Scientist: The target is an archaeal DUF5659 domain-containing protein, possibly just one domain of it, and the binder is an antibody Fv.

Target sequence: MRKIFMKNKKKQVAISDFYLAAFLRAKGFRLLKVEWDKNNPHRAFFVFEDKEGRESLIENFLFGKAKIEPKSFISAIKELKQLLHSNL

Starting binder: VH: EVQLVESGGGLVRPGRSLRLSCTVSGFSISFLDMSWVRQAPGKGLEWISFILWQSDGGTKEYAASVKGRFTISRDDSKNIAYLQMNSLKTEDTAVYYCTRRVTLRTDKSRSVLTAVWGQGTTVTVSS VL: DIQMTQSPSSLSASVGDRVTITCRTSQDIGNGLAWYQQKPGKAPKLLIFDASTRKTGVPSRFSGSGSGTVFTLTISSLQPEDFAAYYCQQTYSDLTTFGQGTRLEIK

This is the structural model for those sequences.
């Protein structure tokens, strides 16, 4: 007997830009893991569960005037730095 | 917002050297991936170099046309990226843009965005 | 290196025309393609990334499509400010490359 499980695959976005990753984290994106590039082992990717509005947030951060609560951004920066220094 | 301003272009003779600067405002260069793209007169765009933000592994890559002659670097204390251009050739005549590089991957795609462009600085290599 | 070939190399069109520019790649790059507009004396401007995602503020008359090895930029009703050079860029590889460009001129 064969069971067919229909499971929603979580959409993911991986970001190598540190400040953009911290911005998305501070905006409430769930951080799933840190991956290291197979072809460049010093390059980290911050892997987030993707959600609606990601493109607009990225563009506002890169090209526009993004707004963020300062303590949330500082906390995200510290979290990501700690993850980079830990050998998970 | 991130702004990039190139400087240091000019007229130089073949075989000489020139250093371009890219002054970054808005963010600390310490955590930015940076690249250089050039455009010869009447020609298309050519990516020439990148440098990644991670300082101990700040990987640098070069297009074959400039490898061995050009060196990308940065000075985090001044918030400046550099392109050292040695052994210049007439073929290096171009407008040089510094750019901010951002890498994204989704379950459907991989994107290496050239997210922000400077205004460019002109290098003319002529006898 | 991933080679990028644009067609046509140049194109004359009138205001109101529909124009299509094609970018072909030497290997499958999924959706890893961007389109840029460049006016004389200016830096290129990003129009579209991930093959079909329009950058905020880019008019809806610009659209991108395709995946794999063939991609198109379409301008559905050409405006006077659209006369420029257009470039595709593969964004799949760390060693990113550009198409040779398409010059769109007023007829």
């Amino acid at each position: 007997m064969r069971k067919i499980f229909m499971k929603n695959k979580k959409k993911q976005v991986a970001i190598s830009d540190f400040y953009l990753a911290a911005f998305l984290r501070a905006k409430g994106f769930r951080l799933l893991k840190v991956e290291w590039d197979k072809n460049n082992p010093h390059r980290a990717f911050f892997v987030f569960e993707d959600k609606e509005g990601r493109e607009s947030l990225i563009e506002n951060f890169l090209f526009g005037k993004a707004k963020i609560e300062p303590k949330s951004f500082i906390s995200a920066i510290k979290e990501l730095k700690q993850l980079l220094h830990s050998n998970l | 917002e991130v702004q990039l301003v190139e400087s240091g272009g000019g007229l130089v003779r073949p075989g000489r050297s020139l250093r371009l600067s890219c002054t970054v405002s808005g963010f600390s260069i310490s955590f930015l991936d940076m690249s250089w793209v050039r455009q010869a007169p009447g020609k298309g765009l050519e990516w020439i170099s990148f440098i990644l933000w991670q300082s101990d592994g700040g990987t640098k890559e070069y297009a074959a046309s400039v490898k061995g002659r050009f060196t990308i670097s940065r000075d985090d204390s001044k918030n400046i990226a550099y392109l050292q251009m040695n052994s210049l050739k007439t073929e290096d005549t171009a407008v040089y843009y510094c750019t901010r590089r951002v890498t994204l991957r989704t379950d459907k795609s991989r994107s290496v965005l050239t997210a922000v462009w400077g205004q460019g600085t002109t290098v003319t290599v002529s006898s | 290196d991933i080679q990028m070939t644009q067609s046509p190399s140049s194109l004359s069109a009138s205001v109101g025309d529909r124009v299509t520019i094609t970018c072909r790649t030497s290997q499958d790059i999924g959706n890893g393609l961007a389109w840029y507009q460049q006016k004389p004396g200016k830096a290129p401007k990003l129009l579209i990334f991930d093959a079909s995602t329009r950058k905020t503020g880019v008019p809806s008359r610009f659209s991108g499509s395709g995946s794999g090895t063939v991609f198109t930029l379409t301008i559905s009703s050409l405006q006077p400010e659209d006369f420029a050079a257009y470039y595709c860029q593969q964004t799949y590889s760390d060693l990113t490359t550009f198409g040779q460009g398409t010059r769109l001129e007023i007829k």

What does the site look like?

Colleague: Helices present Phe18, Tyr19, Leu62, Phe63 and Leu84, strands supply Ala14, Ile15, Arg43 and Phe45, and a loop carries Ser16 and Asp17. Target residues have no prefix, while H: and L: mark the binder's heavy and light chains, each numbered sequentially. All structures and binding effects here are model predictions, so experiments could show something different.

Scientist: How does H:S28P with L:G30R compare in affinity with the starting design, our running best?

Colleague: It is predicted to match it closely, so neither mutation is kept. In CDR-H1, proline rests against Tyr19, which serine only grazed, without evident benefit. Position L:30 makes no lasting target contact with either residue.

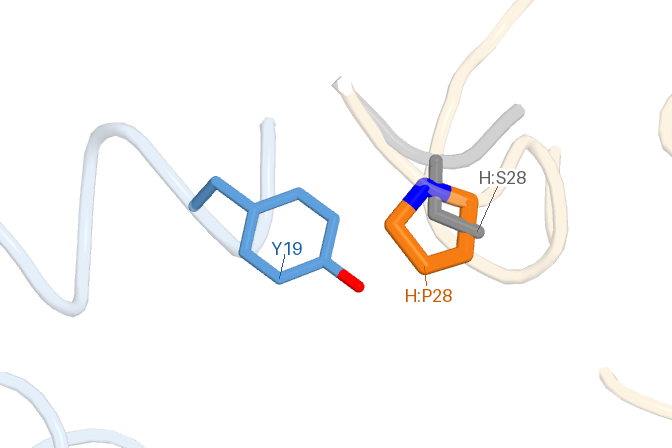
H:S28P beside Tyr19, with the old side chain gray, the new one orange and target residues blue. The close-ups each come from a single predicted structure, whose polar contacts are dashed; some don't hold up in repeat predictions, and the text doesn't count them.

Scientist: What is the expected outcome of H:L32W with H:L52Q?

Colleague: Diminished binding is predicted. H:Leu32 lay against Tyr19 and H:Leu52 against Arg43, but the variant cannot be placed reliably. Tryptophan may crowd its spot, or polar glutamine may suit the arginine's hydrocarbon stem less well. Both leucines stay.

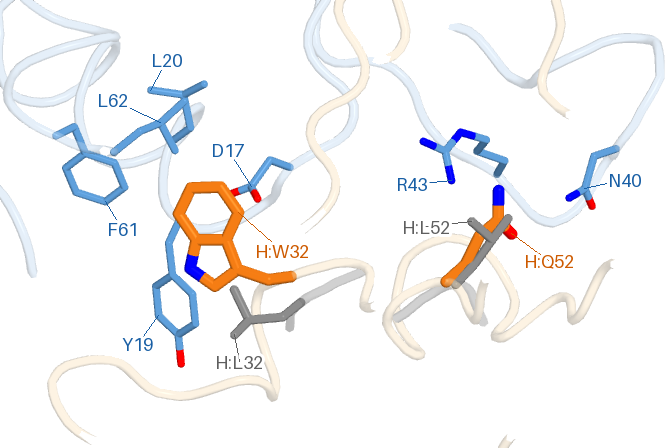
H:L32W and H:L52Q laid onto the earlier pose, near Tyr19 and Arg43.

Scientist: How would H:R101F change engagement with the target?

Colleague: It is predicted to strengthen it, and this design becomes the running best. In CDR-H3, H:Arg101 sat close to the equally positive Arg43. Phenylalanine only brushes Asp17 and Arg43, so relief of repulsion is a likelier explanation than new packing.

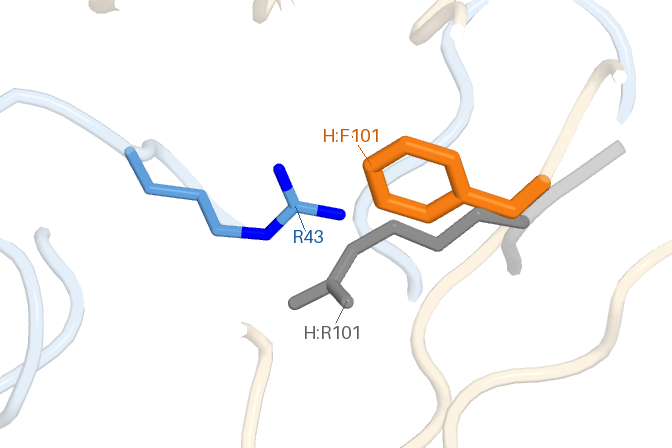
H:R101F beside Arg43.

Scientist: Summarise the binding consequence of H:F27Y.

Colleague: Reduced binding is predicted, so phenylalanine stays. Both rings lie against Tyr19 and Phe61, so the contacts don't explain the loss. The added hydroxyl may be unwelcome in these largely nonpolar surroundings.

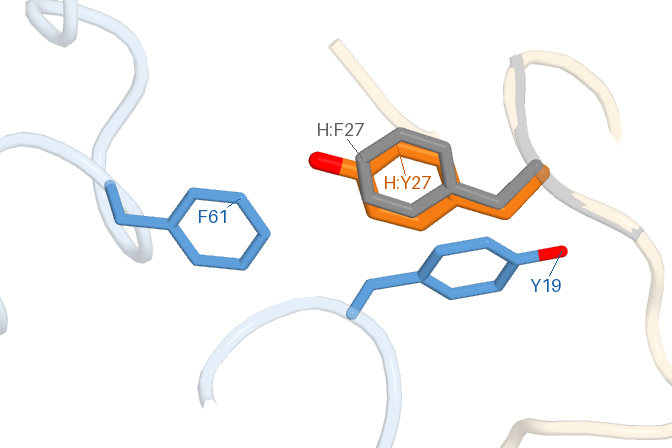
H:F27Y with Tyr19 and Phe61.

Scientist: How does H:F31I compare with the running best?

Colleague: It falls far short in predicted affinity and is dropped. H:Phe31 in CDR-H1 covered Phe18, Tyr19 and Lys81, whereas the isoleucine variant has no dependable pose. In this particular design, a smaller, branched side chain may not replace the ring's broad surface.

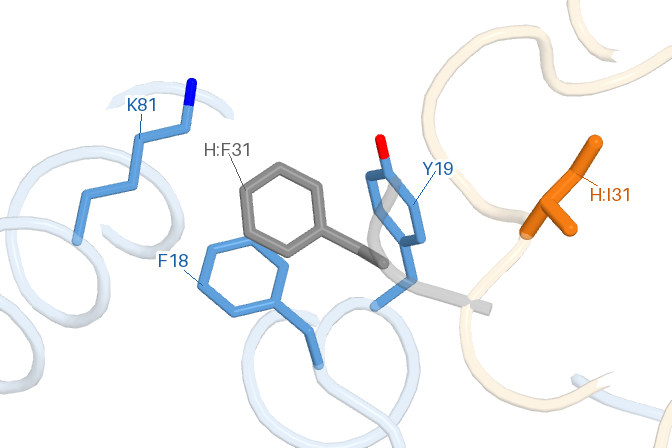
H:F31I laid onto the earlier pose, with Phe18, Tyr19 and Lys81.

Scientist: What should we expect from H:F31W with H:L104I?

Colleague: Improved binding is predicted, and both enter the running best. The larger ring keeps phenylalanine's partners and also reaches Leu84. In CDR-H3, isoleucine sits against Ile15 and Ile58 as leucine did, while L:Phe49 gains contact with Glu59 and Phe63. Better hydrophobic fit is plausible, but neither mutation can be credited alone.

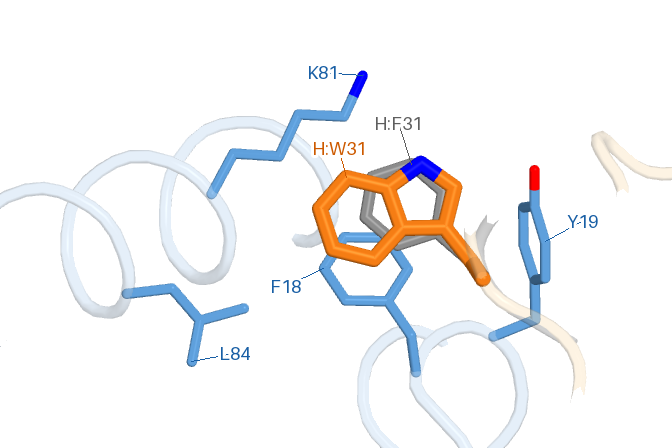
H:F31W among Phe18, Tyr19, Lys81 and Leu84.

Scientist: What would H:W53V with H:V102K do to engagement?

Colleague: It greatly weakens modelled engagement, and both are discarded. H:Trp53 in CDR-H2 hydrogen-bonded to the Ser16 backbone and nestled against Phe18, Phe46 and Leu84, while H:Val102 met Asp17 and Leu62. The variant's placement is uncertain. Valine lacks tryptophan's reach and hydrogen-bond donor, and lysine brings charge near Leu62, so either could be responsible.

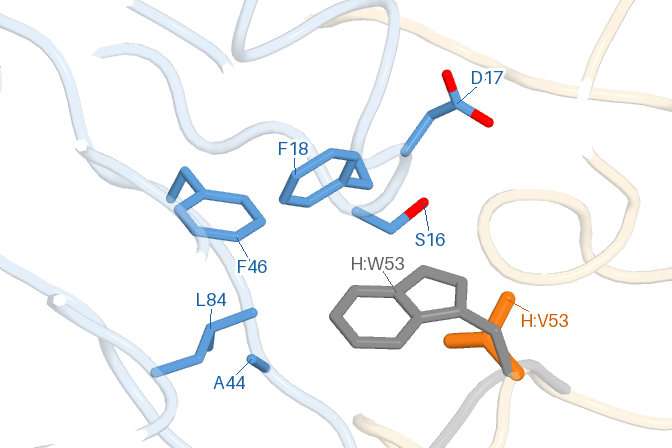
H:W53V laid onto the earlier pose, near Ser16, Phe18, Phe46 and Leu84.

Scientist: What is the consequence of H:W31F with H:S55M?

Colleague: Essentially unaltered binding is predicted, so the running best stands. Phenylalanine gives up Leu84, and L:Phe49 loses its contacts too. Methionine skims His85 where serine skimmed Leu88. Unless methionine compensates, the reach to Leu84 seems dispensable.

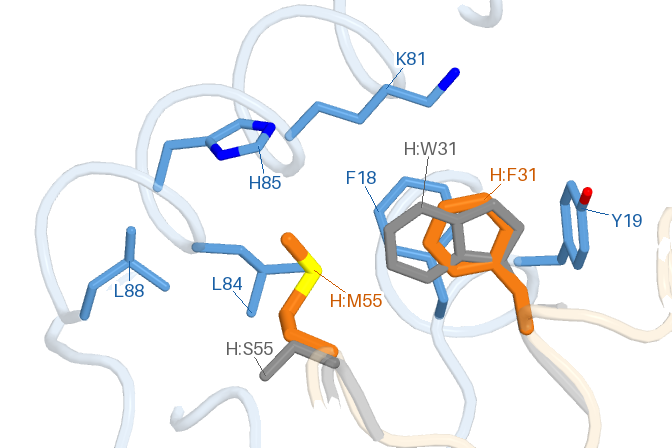
H:W31F and H:S55M, with Phe18, Tyr19, Lys81, Leu84, His85 and Leu88.

Scientist: How does H:R105V with H:A115D measure up?

Colleague: Its predicted affinity is close to the running best's, and neither is adopted. Valine loses arginine's salt bridge to Glu35 and its packing against Ala14, but keeps the backbone hydrogen bond to Ala14 and the Phe45 contact. At the end of CDR-H3, aspartate meets Leu62 and Phe63, which alanine hardly reached. The salt bridge may be optional, or the changes may offset each other.

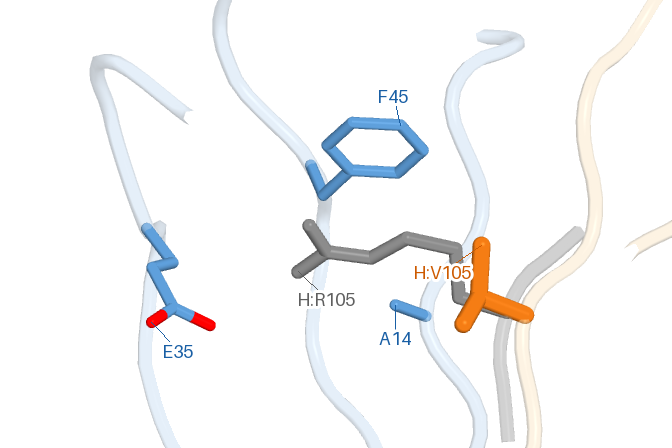
H:R105V with Ala14, Glu35 and Phe45.

Scientist: What is the likely outcome of H:F27M with H:A115V?

Colleague: Binding is predicted to improve, making this the running best. Methionine keeps Tyr19 but lets go of Phe61, while valine fits against Leu62 and Phe63, a natural match for a nonpolar side chain. Elsewhere, L:Thr56 packs against Glu59, and losses include the salt bridge from H:Asp33 to Arg43. The gain belongs to the pair, since neither mutation appears alone.

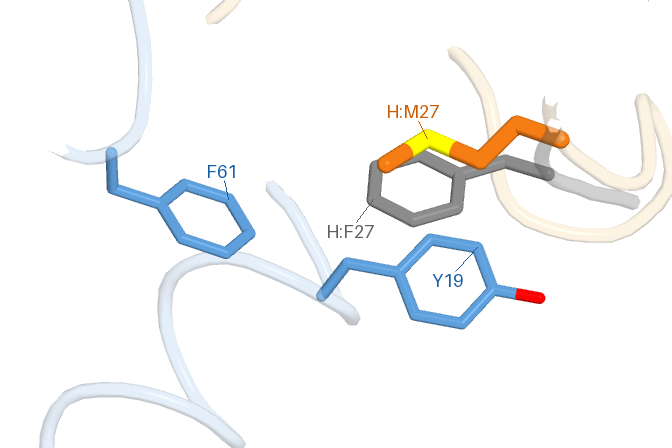
H:F27M with Tyr19 and Phe61.

Scientist: Would L:R54G change engagement?

Colleague: Predicted engagement is about the same, so arginine stays. This CDR-L2 position only grazes Glu59 with either residue, suggesting that its charge contributes little. A new contact between H:Leu113 and Phe63 brings no evident benefit.

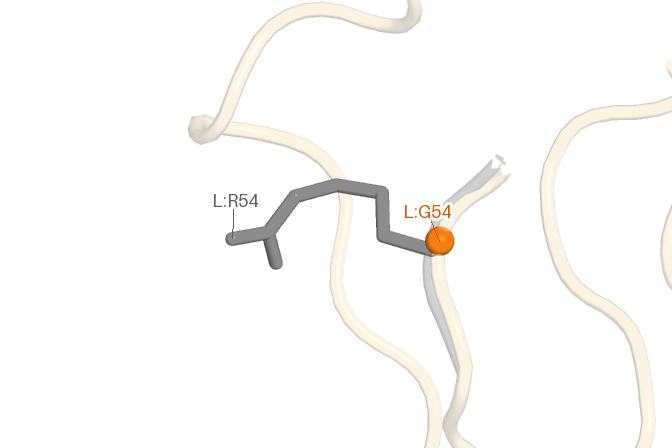
L:R54G, with no target residue close enough to be drawn.

Scientist: Summarise the effect of H:D107E.

Colleague: Binding is predicted to be practically unaltered, and aspartate remains. It sits in CDR-H3 at the fringe of Lys11 and Gln12. Glutamate keeps the charge and only brushes Gln12, so the extra length seems to find no useful partner.

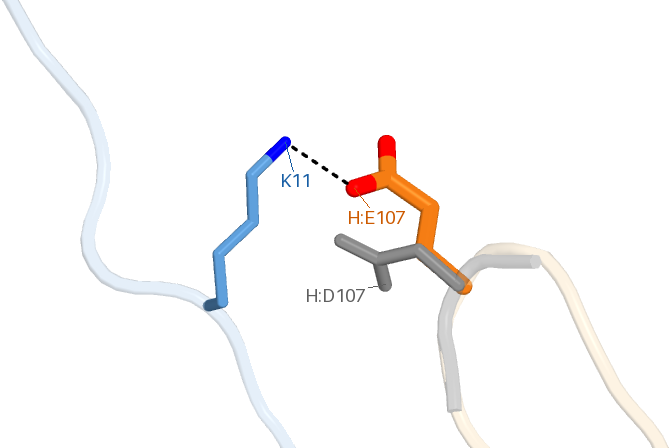
H:D107E near Lys11.

Scientist: How does H:F101L with H:D107S compare?

Colleague: It falls short of the running best in predicted affinity and is set aside. Leucine loses phenylalanine's faint contact with Arg43, and serine skims Gln12 but no longer Lys11. Such marginal contacts explain little. The ring may support the loop's shape, or the negative charge near Lys11 may help.

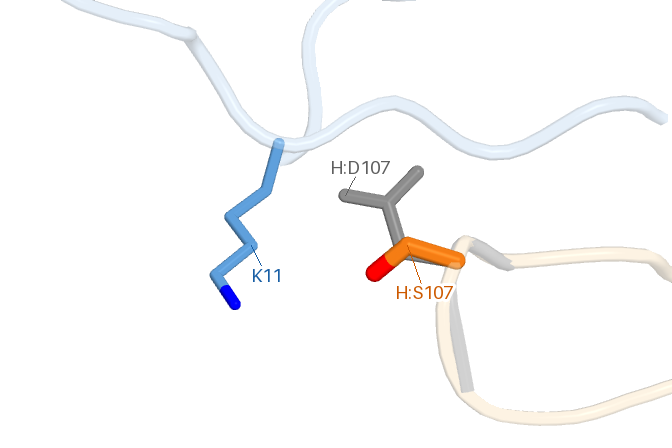
H:D107S near Lys11.

Scientist: What is expected of H:W31F with H:G57D?

Colleague: Binding is expected to stay about the same, so neither is retained. Phenylalanine again holds Phe18, Tyr19 and Lys81 without Leu84, and position H:57 in CDR-H2 has no stable target contact before or after. H:Ile104 loses Leu20 and H:Leu113 gains Phe63. The smaller ring again appears adequate.

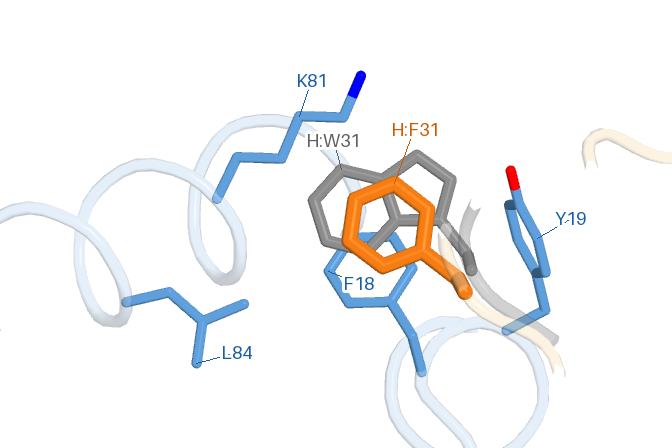
H:W31F among Phe18, Tyr19, Lys81 and Leu84.

Scientist: How would H:R100M with H:T103A affect engagement?

Colleague: It is predicted to weaken it, so both CDR-H3 residues stay as they are. Methionine forfeits the salt bridge to Asp17. Alanine keeps the backbone bonds to Ser16 and the Phe45 contact, but loses threonine's hydrogen bond to Arg43. H:Ile104 also loses Leu20. Either polar loss could matter, and the returning H:Asp33 salt bridge to Arg43 apparently does not compensate.

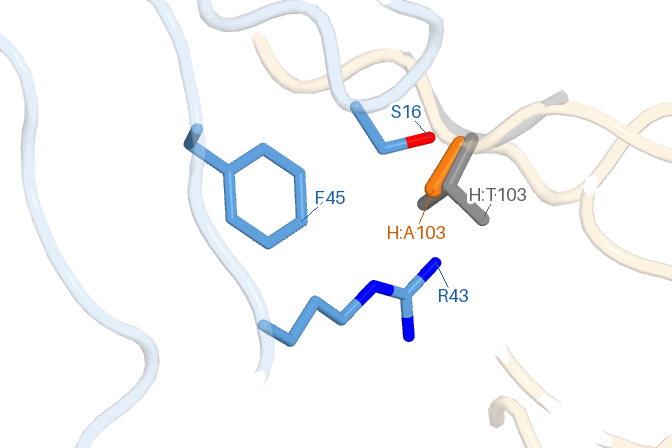
H:T103A with Ser16, Arg43 and Phe45.

Scientist: What is the binding consequence of H:W31Y?

Colleague: Little change is predicted, and tryptophan stays. Tyrosine covers Phe18, Tyr19 and Lys81 but misses Leu84, and L:Thr56 loses its packing against Glu59. As a lone mutation, this is the clearest sign that reaching Leu84 from here is optional.

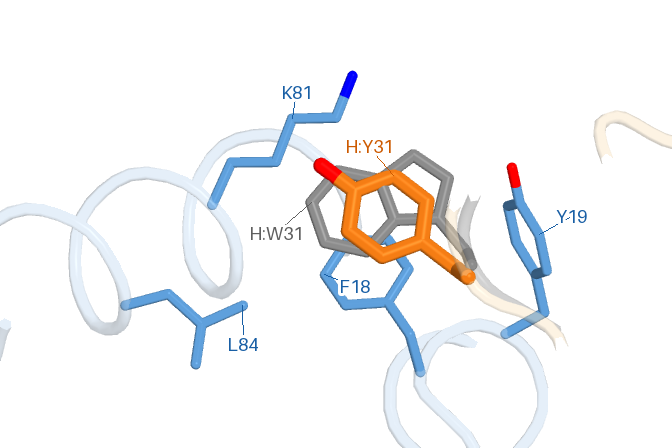
H:W31Y among Phe18, Tyr19, Lys81 and Leu84.

Scientist: How does H:W31I with H:L52W compare with the running best?

Colleague: It matches it closely in predicted affinity and is not carried forward. Isoleucine keeps Phe18 and Tyr19 but loses Lys81 and Leu84, while tryptophan at H:52 adds Asn40 to the Arg43 contact. H:Asp33 replaces L:Asp94 as Arg43's salt-bridge partner. Isoleucine at H:31 was very costly earlier, so its effect seems to depend on context. The new tryptophan or the mutations adopted since may cushion it.

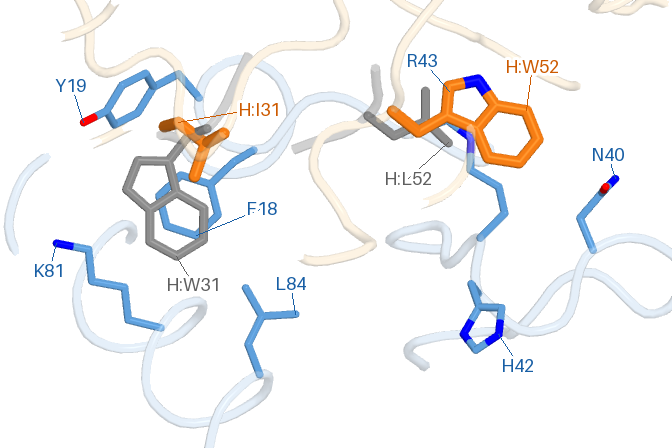
H:W31I and H:L52W, with Phe18, Tyr19, Asn40, Arg43, Lys81 and Leu84.

Scientist: Which design is best overall?

Colleague: The one carrying H:F27M, H:F31W, H:R101F, H:L104I and H:A115V. Its predicted binding is far better than the starting design's, and its interface is modelled with confidence.

Final binder: VH: EVQLVESGGGLVRPGRSLRLSCTVSGMSISWLDMSWVRQAPGKGLEWISFILWQSDGGTKEYAASVKGRFTISRDDSKNIAYLQMNSLKTEDTAVYYCTRFVTIRTDKSRSVLTVVWGQGTTVTVSS VL: DIQMTQSPSSLSASVGDRVTITCRTSQDIGNGLAWYQQKPGKAPKLLIFDASTRKTGVPSRFSGSGSGTVFTLTISSLQPEDFAAYYCQQTYSDLTTFGQGTRLEIK

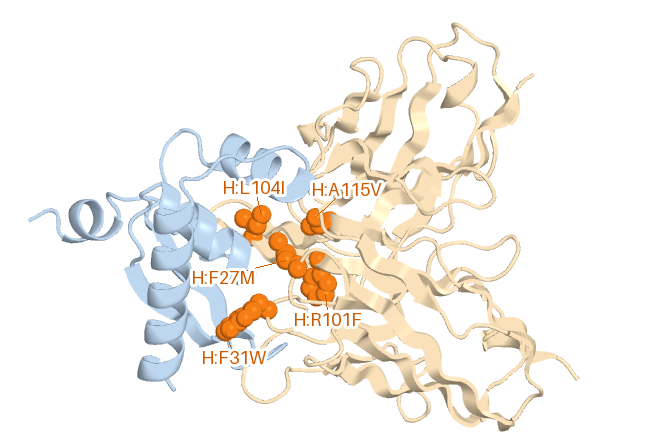
The whole final complex, with the target pale blue, the binder pale orange and side chains that differ from the start as orange spheres.

Scientist: What does this target want from a binder?

Colleague: The predictions favor hydrophobic coverage of its helices. An aromatic ring at H:31 is the dependable choice against Phe18 and Tyr19, alongside H:Trp53 against Phe18, Phe46 and Leu84. Nonpolar side chains suit H:27 by Tyr19, H:102 by Leu62, H:104 by Ile15 and Ile58, and H:115 by Leu62 and Phe63.

They also favor keeping the polar anchors: the backbone of H:103 and H:105 paired with Ser16 and Ala14, H:Arg100 bridging to Asp17, and H:Thr103 bonding to Arg43. The light chain adds L:Thr56 at Glu59, L:Asp94 at Arg43, and L:Leu46 and L:Lys55 against Phe63.

At H:101 they prefer phenylalanine to a positive charge near Arg43, and they disfavor tyrosine at H:27. Shrinking H:53 while charging H:102, enlarging H:32 while making H:52 polar, and stripping the polar groups from H:100 and H:103 all look costly, though that evidence comes from paired mutations.